A tryptophan lies among the strands of this target, a DUF1579 domain-containing protein from Rhodanobacteraceae, with its broad ring in the surface that faces the binder. That binder is a nanobody of 113 residues.

Target sequence: MKTCTLWRVILVATISFVAQNVAVAQSLNAPLLDRLTGTWVLRGDIAGKSVTHDIVAQWVLAHQYIQIHETSRSRTAAGAPEYDAIVYIGWNPDLKQYSCLWLDSTGGNGLVGTAFGHAESNPAELAFIWSGKNGDPSLSNTFAYDRATDSWRWTIDNIDKGRHRSFANVKLTRQ

Starting nanobody: QVQLQESGGGLVQPGGSLRLSCAASGTTSGWIMAGWYRQAPGKERELVASIFGAIFKEYAESVEGRFTISRDNVKNTLYLQMNSLKPEDTAMYYCRDFLSNSWGQGTQVTVSS

Folding the sequences together gives this model.
């Protein structure tokens, strides 16, 4: 009788250890990213061309990442969006900054080593910078939040030797 | 690491045409944002043309209407078609992938009679 009781206790303790060691994905607490979620209409200029794009931004993968899906309203002759992109934003805890993975319909080389944009934490904007290996900025993509209107200004600049040239200037308003 | 290599430069008469190519190897973002720069001796490097998403193209005022940027995603190649070339277009031409901040080694274009 004592040996059967001991085996039952060992089995229960083993189950408890397995349950205690199951890791749960950490939710990202980012109030500024919470403001980005929703359905948006993007309007403004890209390369001097007036555009209207649709955006759906949402928390995904256990609230660890923001996914942004952007599609142009303009279509190719085949009926596909002329521009179609998926962007992921997540936190890099080692560098204490956001990272941005930008994928769009112009792909061609697969998902083999990608260049991430990085943005320092800021209460009102996500200023993503691409710098490559040498650390010199080449591209900025800045999402600036206007709390008074609950809207975003999105700007894209080309950068060479610290000189900025505006490429896109668009506004996001809730649908 | 993205490796970029230009080709198609050379000597051409005023009014002539050249097509520059930029082949990419290694990992790329699929040319989401790419461009052509040029640098003449003693001058600052300048952006000549850029392309974003296959359809958004921008040109320096000095080349508008004469130069065309394009891409072939199957060949992973960026192009610059240069028509009605002028002596002022003489420069070393470089391609750039903006997301990886990768540059090619350059190809010389010389426009002279």
């Amino acid at each position: 009788m004592k040996t059967c009781t001991l085996w039952r206790v060992i089995l229960v303790a083993t189950i408890s250890f397995v349950a205690q060691n199951v890791a749960v994905a950490q939710s990202l607490n980012a109030p500024l990213l919470d403001r980005l979620t929703g359905t948006w209409v993007l309007r403004g200029d890209i390369a001097g061309k007036s555009v209207t794009h649709d955006i759906v931004a949402q928390w995904v993968l256990a609230h660890q990442y923001i996914q942004i899906h952007e599609t142009s309203r303009s279509r190719t002759a085949a009926g596909a969006p002329e521009y179609d992109a998926i962007v992921y934003i997540g936190w890099n805890p080692d560098l204490k900054q956001y990272s941005c993975l930008w994928l769009d319909s112009t792909g061609g080389n697969g998902l083999v080593g990608t260049a991430f944009g990085h943005a320092e934490s800021n209460p009102a904007e996500l200023a993503f910078i691409w710098s490559g290996k040498n650390g010199d900025p080449s591209l900025s993509n800045t999402f600036a939040y206007d709390r008074a209107t609950d809207s975003w200004r999105w700007t894209i600049d080309n950068i060479d030797k610290g000189r900025h040239r505006s490429f896109a200037n668009v506004k996001l308003t809730r649908q | 690491q993205v490796q970029l290599q230009e080709s198609g430069g050379g000597l051409v008469q005023p009014g002539g045409s050249l097509r520059l190519s930029c082949a990419a190897s290694g990992t790329t973002s699929g040319w989401i944002m790419a461009g052509w720069y040029r640098q003449a001796p003693g001058k600052e490097r300048e952006l000549v043309a850029s392309i974003f998403g296959a359809i958004f193209k921008e040109y320096a005022e000095s080349v508008e209407g004469r130069f065309t940027i394009s891409r072939d995603n199957v060949k992973n190649t960026l192009y610059l078609q240069m028509n009605s070339l002028k002596p002022e277009d003489t420069a070393m031409y470089y391609c750039r992938d903006f997301l990886s901040n990768s540059w090619g080694q350059g190809t010389q274009v010389t426009v002279s009679s």

Every structure and every statement about binding here comes from prediction, and nothing has been measured. Numbering is sequential along each chain, without an antibody scheme.

The tryptophan is the target's W102. The site also offers rings (Y83, W130, F167), aliphatic side chains (I46, V51, L139, I156) and polar residues (T106, S138, N158, D160), and the nanobody meets it with all three CDR loops and some framework. Each trial swaps binder residues in the incumbent, the best design so far, and is compared with it.

Trial 1 swaps S to N at position 50, I to F at 55 and K to R at 57, and the variant scores far below the starting design. In CDR2, I55 rests against the target's E82, while S50 and K57 only graze the target. The variant has no reliable pose, so its contacts cannot explain the loss. The start remains the incumbent.

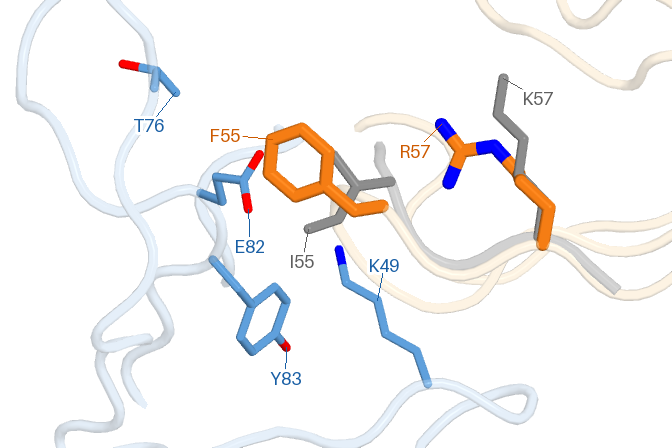
I to F at 55 and K to R at 57, laid onto the earlier pose near target K49, E82 and Y83, with old side chains gray, new ones orange and target residues blue. Only one of the repeated predictions is pictured each time, with dashes for its possible hydrogen bonds; the description keeps to bonds found in a majority of the models.

Trial 2 swaps L to F at position 99, and predicted affinity rises. This CDR3 leucine lies against the target's W130 and L139; phenylalanine keeps both and also reaches W102 and A115. A larger, flat side chain probably fills this aromatic patch better. The swap stands alone, so it earns the credit, and F99 is carried forward.

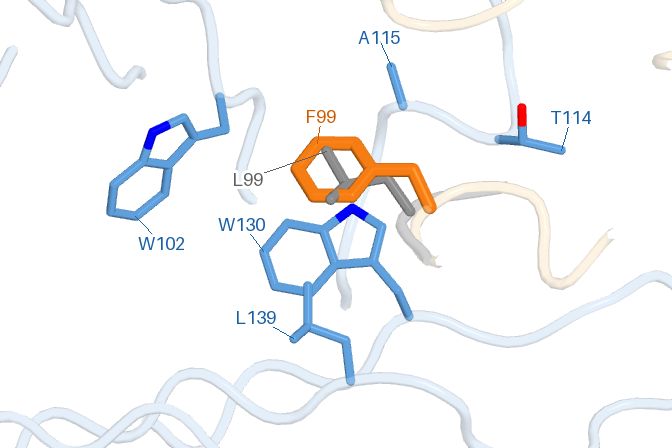
L to F at 99, among target W102, A115, W130 and L139.

Trial 3 swaps M to F at position 33 and F to I at 98, a pair predicted to stabilize the complex. In CDR1, F33 meets the same target residues as the methionine, L139 and F167, perhaps with a more rigid fit. In CDR3, I98 keeps the backbone hydrogen bond to the target's S138 and shifts its packing from S138 toward L139. The binder's Y37 and R96 gain hydrogen bonds to the target's N158. Both swaps enter the incumbent, their separate effects unknown.

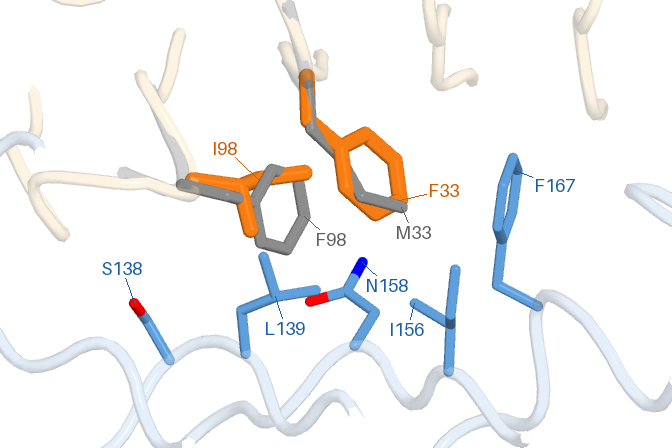
M to F at 33 and F to I at 98, beside target S138, L139, N158 and F167.

Trial 4 swaps F to A at position 33, F to L at 56 and S to T at 100. By the model, this variant is far less likely to bind. Alanine loses steady contact with the target, and L56 in CDR2 keeps the target's I46 but gives up V51, H53 and Y83. Position 100 stays marginal. Stripping two rings from hydrophobic surface is the likely cost, and the swaps are dropped.

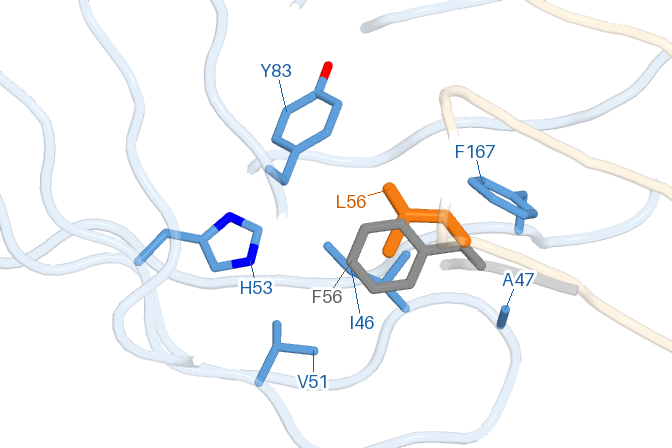
F to L at 56, near target I46, V51, H53 and Y83.

In trial 5, the swaps are G to I at position 53 and Y to P at 59, and predicted affinity falls steeply. Isoleucine presses on the target's Y83 and T106, which the CDR2 glycine only brushes, but the binder's F56 loses Y83 and its F52 loses W102. The added bulk may displace those rings. Proline changes little at the interface, though it could strain the backbone. Neither is kept.

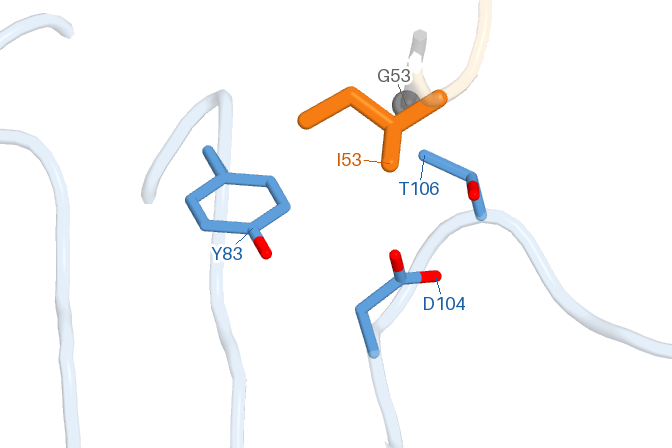
G to I at 53, facing target Y83, D104 and T106.

Trial 6 swaps F to M at position 52 and R to K at 96, which together are expected to hurt. M52 in CDR2 retains the target's W102 and F167 but loses Y83. In CDR3, R96 donates hydrogen bonds to the target's N158 and the backbone of I159, and lysine makes neither. Positive charge alone seems a poor substitute for arginine's reach and geometry. The incumbent stays.

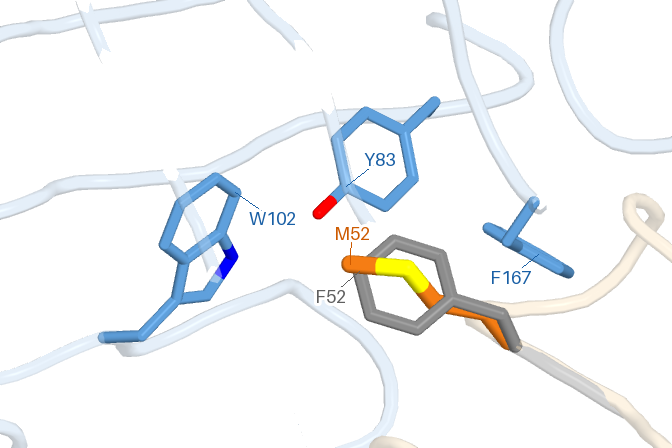
F to M at 52, against target Y83, W102 and F167.

Trial 7 swaps N to D at position 101 and scores below the incumbent. Both CDR3 side chains touch the target's S138, but only asparagine hydrogen-bonds to the backbone of D136. Aspartate has nearly the same shape, yet lacks the amide donor and brings negative charge toward an acidic residue. Either could explain the result, and N101 is retained.

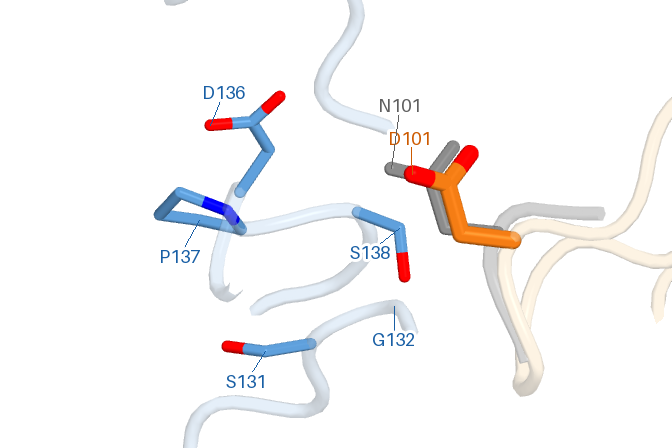
N to D at 101, next to target D136, P137 and S138.

Trial 8 swaps T to N at position 27 and R to M at 96; the prediction is a strongly destabilized complex. N27 in CDR1 gains contact with the target's V112, but methionine cannot replace the arginine's hydrogen bonds. The binder's Y37 and I98 also lose the target's N158, and its W103 loses D160. Together with trial 6, this suggests that R96 organizes this edge of the interface, though neither trial isolates it. Both swaps are discarded.

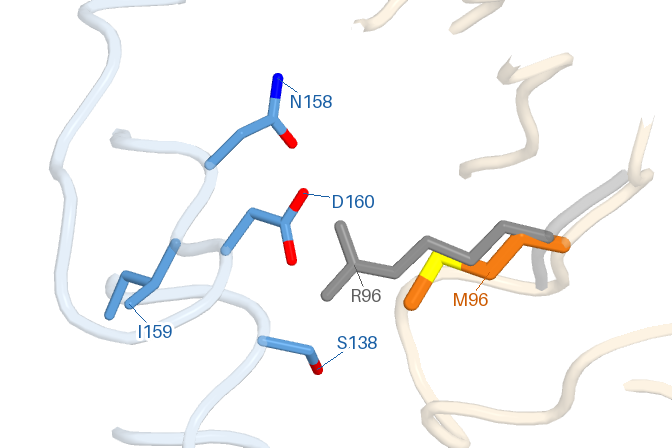
R to M at 96, near target S138, N158, I159 and D160.

With G to M at position 53 and S to T at 100, trial 9 lowers predicted affinity. T100 again has little contact. M53 settles against the target's Y83, while the binder's F52 and F56 both lose it. Even a flexible side chain appears to compete with those rings, and the incumbent is unchanged.

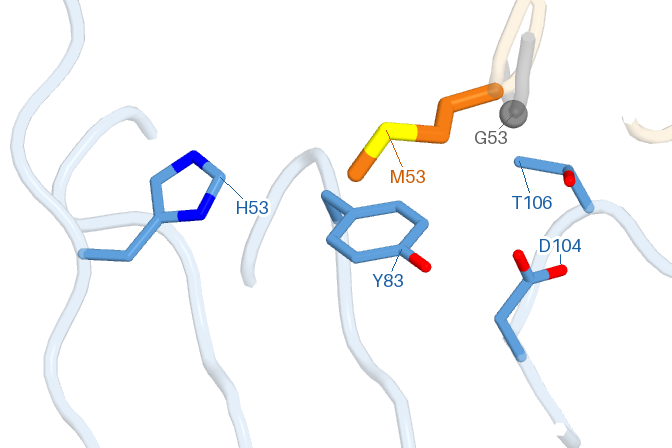
G to M at 53, near target H53, Y83, D104 and T106.

Trial 10 swaps I to M at position 32 and G to L at 53, and the model makes binding less likely. M32 in CDR1 adds the target's W102 to its contact with D104, and L53 meets Y83 and T106. Once more, the binder's F52 and F56 lose Y83. Every larger residue tried at 53 separates F56 from that tyrosine, so the room left by glycine probably matters. Neither swap is adopted.

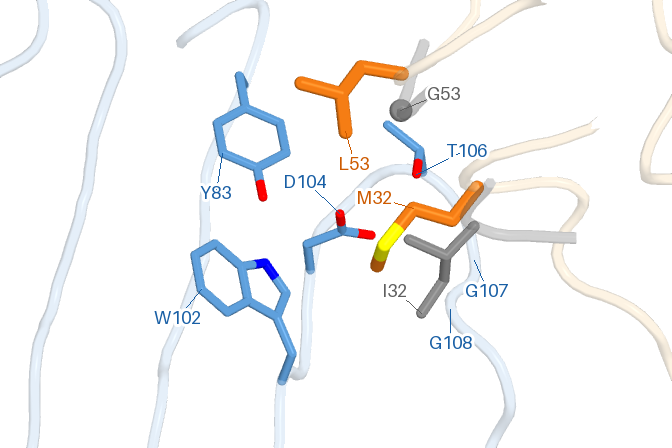
I to M at 32 and G to L at 53, beside target Y83, W102, D104 and T106.

Trial 11 swaps T to A at position 28 and I to P at 55, and the result scores above the incumbent. A28 in CDR1 sits closer against the target's N109. P55 keeps the target's E82 and adds Y83, this time without costing the binder's rings their contacts. Proline may also steady the CDR2 turn. The binder's I32 picks up the target's W102, and both swaps go forward.

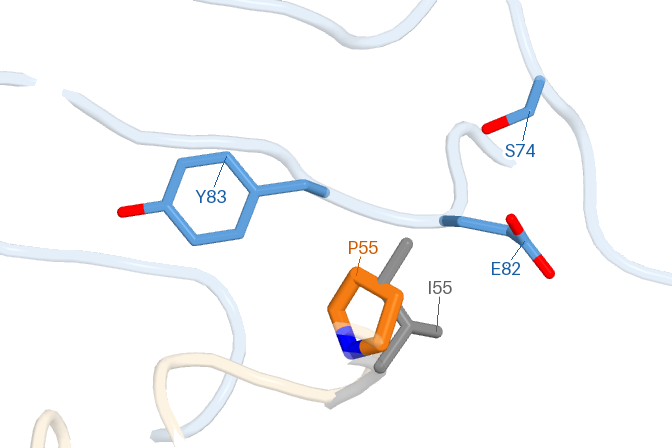
I to P at 55, beside target E82 and Y83.

Trial 12 swaps I to T at position 32, F to W at 52 and F to L at 56, leaving predicted affinity about level. W52 hydrogen-bonds to the target's Y83 and extends to L139 and I156. T32 trades the target's W102 for a hydrogen bond to the backbone of G107, while L56 gives up V51 and H53. Gains and losses may cancel, and the incumbent stays. Since leucine at 56 is tolerated here, A33 becomes the likelier cause of the loss in trial 4.

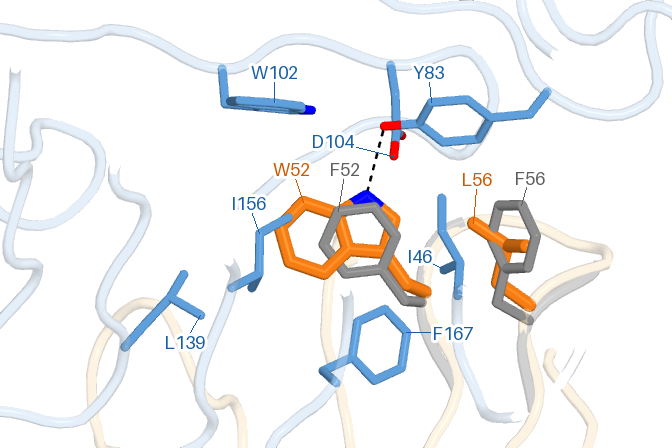
F to W at 52 and F to L at 56, among target I46, Y83, W102, L139 and I156.

Trial 13, with G to E at position 30 and F to N at 99, is predicted to destabilize the complex. E30 in CDR1 reaches the target's V112, but N99 holds only W130, losing W102 and L139. A small polar amide seems ill suited to this hydrophobic patch, consistent with trial 2. Both swaps are set aside.

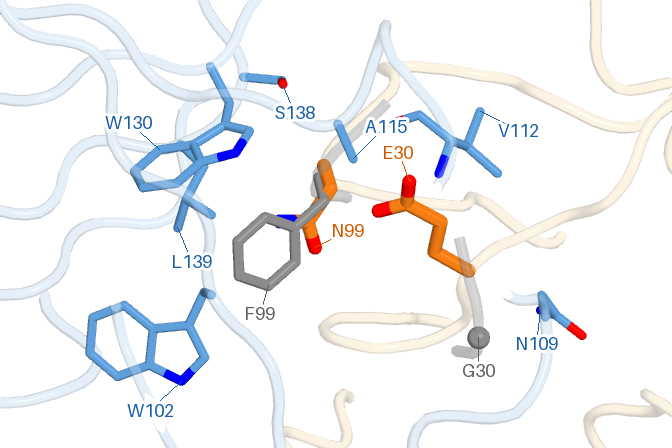
G to E at 30 and F to N at 99, near target W102, V112, W130 and L139.

Trial 14 swaps F to Y at position 56, E to A at 58 and I to F at 98, a combination expected to help. Y56 keeps the old ring's partners, reaches the target's F167 and hydrogen-bonds to H53. A58 surrenders a salt bridge with the target's R165 for nonpolar contact with A47 and F167. F98, the starting residue restored, covers the target's S138, L139 and N158. The binder's Y37 and R96 lose their hydrogen bonds to N158, so those appear dispensable. All three swaps are kept, with none singled out.

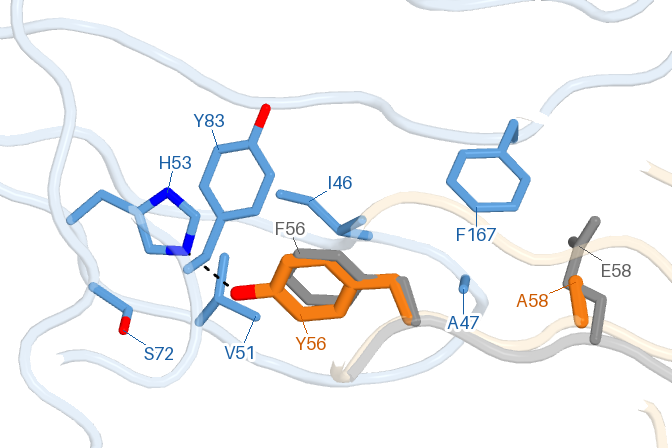
F to Y at 56 and E to A at 58, near target I46, A47, H53, Y83 and F167.

Trial 15 swaps F to W at position 33, A to K at 54 and P to V at 55, and predicted affinity falls. W33 keeps the target's L139 and I156 but loses N158 and F167, suggesting that the larger ring fits awkwardly. V55 loses the target's Y83. K54 leans on its T106, and the binder's R71 loses its hydrogen bond there. The incumbent stands.

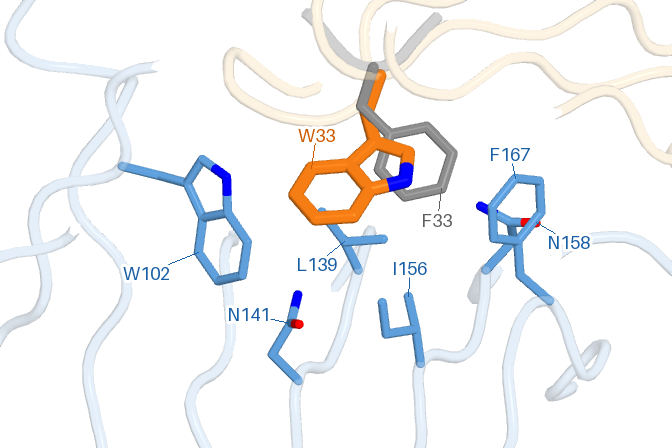
F to W at 33, near target L139, I156, N158 and F167.

The best design is therefore that of trial 14, which scores far above the start and has a confidently predicted interface. It carries A28, F33, P55, Y56, A58 and F99.

Final sequence: QVQLQESGGGLVQPGGSLRLSCAASGTASGWIFAGWYRQAPGKERELVASIFGAPYKAYAESVEGRFTISRDNVKNTLYLQMNSLKPEDTAMYYCRDFFSNSWGQGTQVTVSS

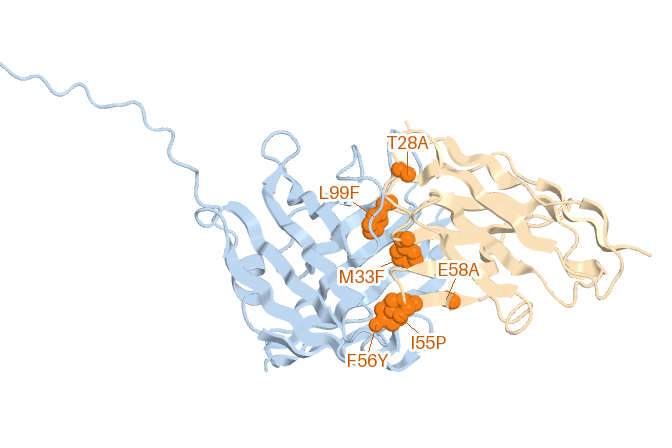
The final complex, target pale blue and binder pale orange, with side chains that differ from the start as orange spheres.

Against this target, the predictions favor aromatic rings over the hydrophobic strands: F99 against the target's W102, W130 and L139, F33 against L139, I156 and F167, a ring at 52 beside Y83 and W102, and Y56 by I46 and V51 with a hydrogen bond to H53. Compact residues suit CDR2 around those rings, namely G53, P55 and A58. At the polar edge they favor donors for the target's backbone, R96 to I159 and N101 to D136. The framework adds salt bridges, from E44 to the target's R163 and from R45 to its D160.

The predictions disfavor aspartate at binder position 101. Less certainly, because these swaps come with others, they also disfavor bulk at 53, alanine or tryptophan at 33, a small polar residue at 99, and replacing the arginine at 96.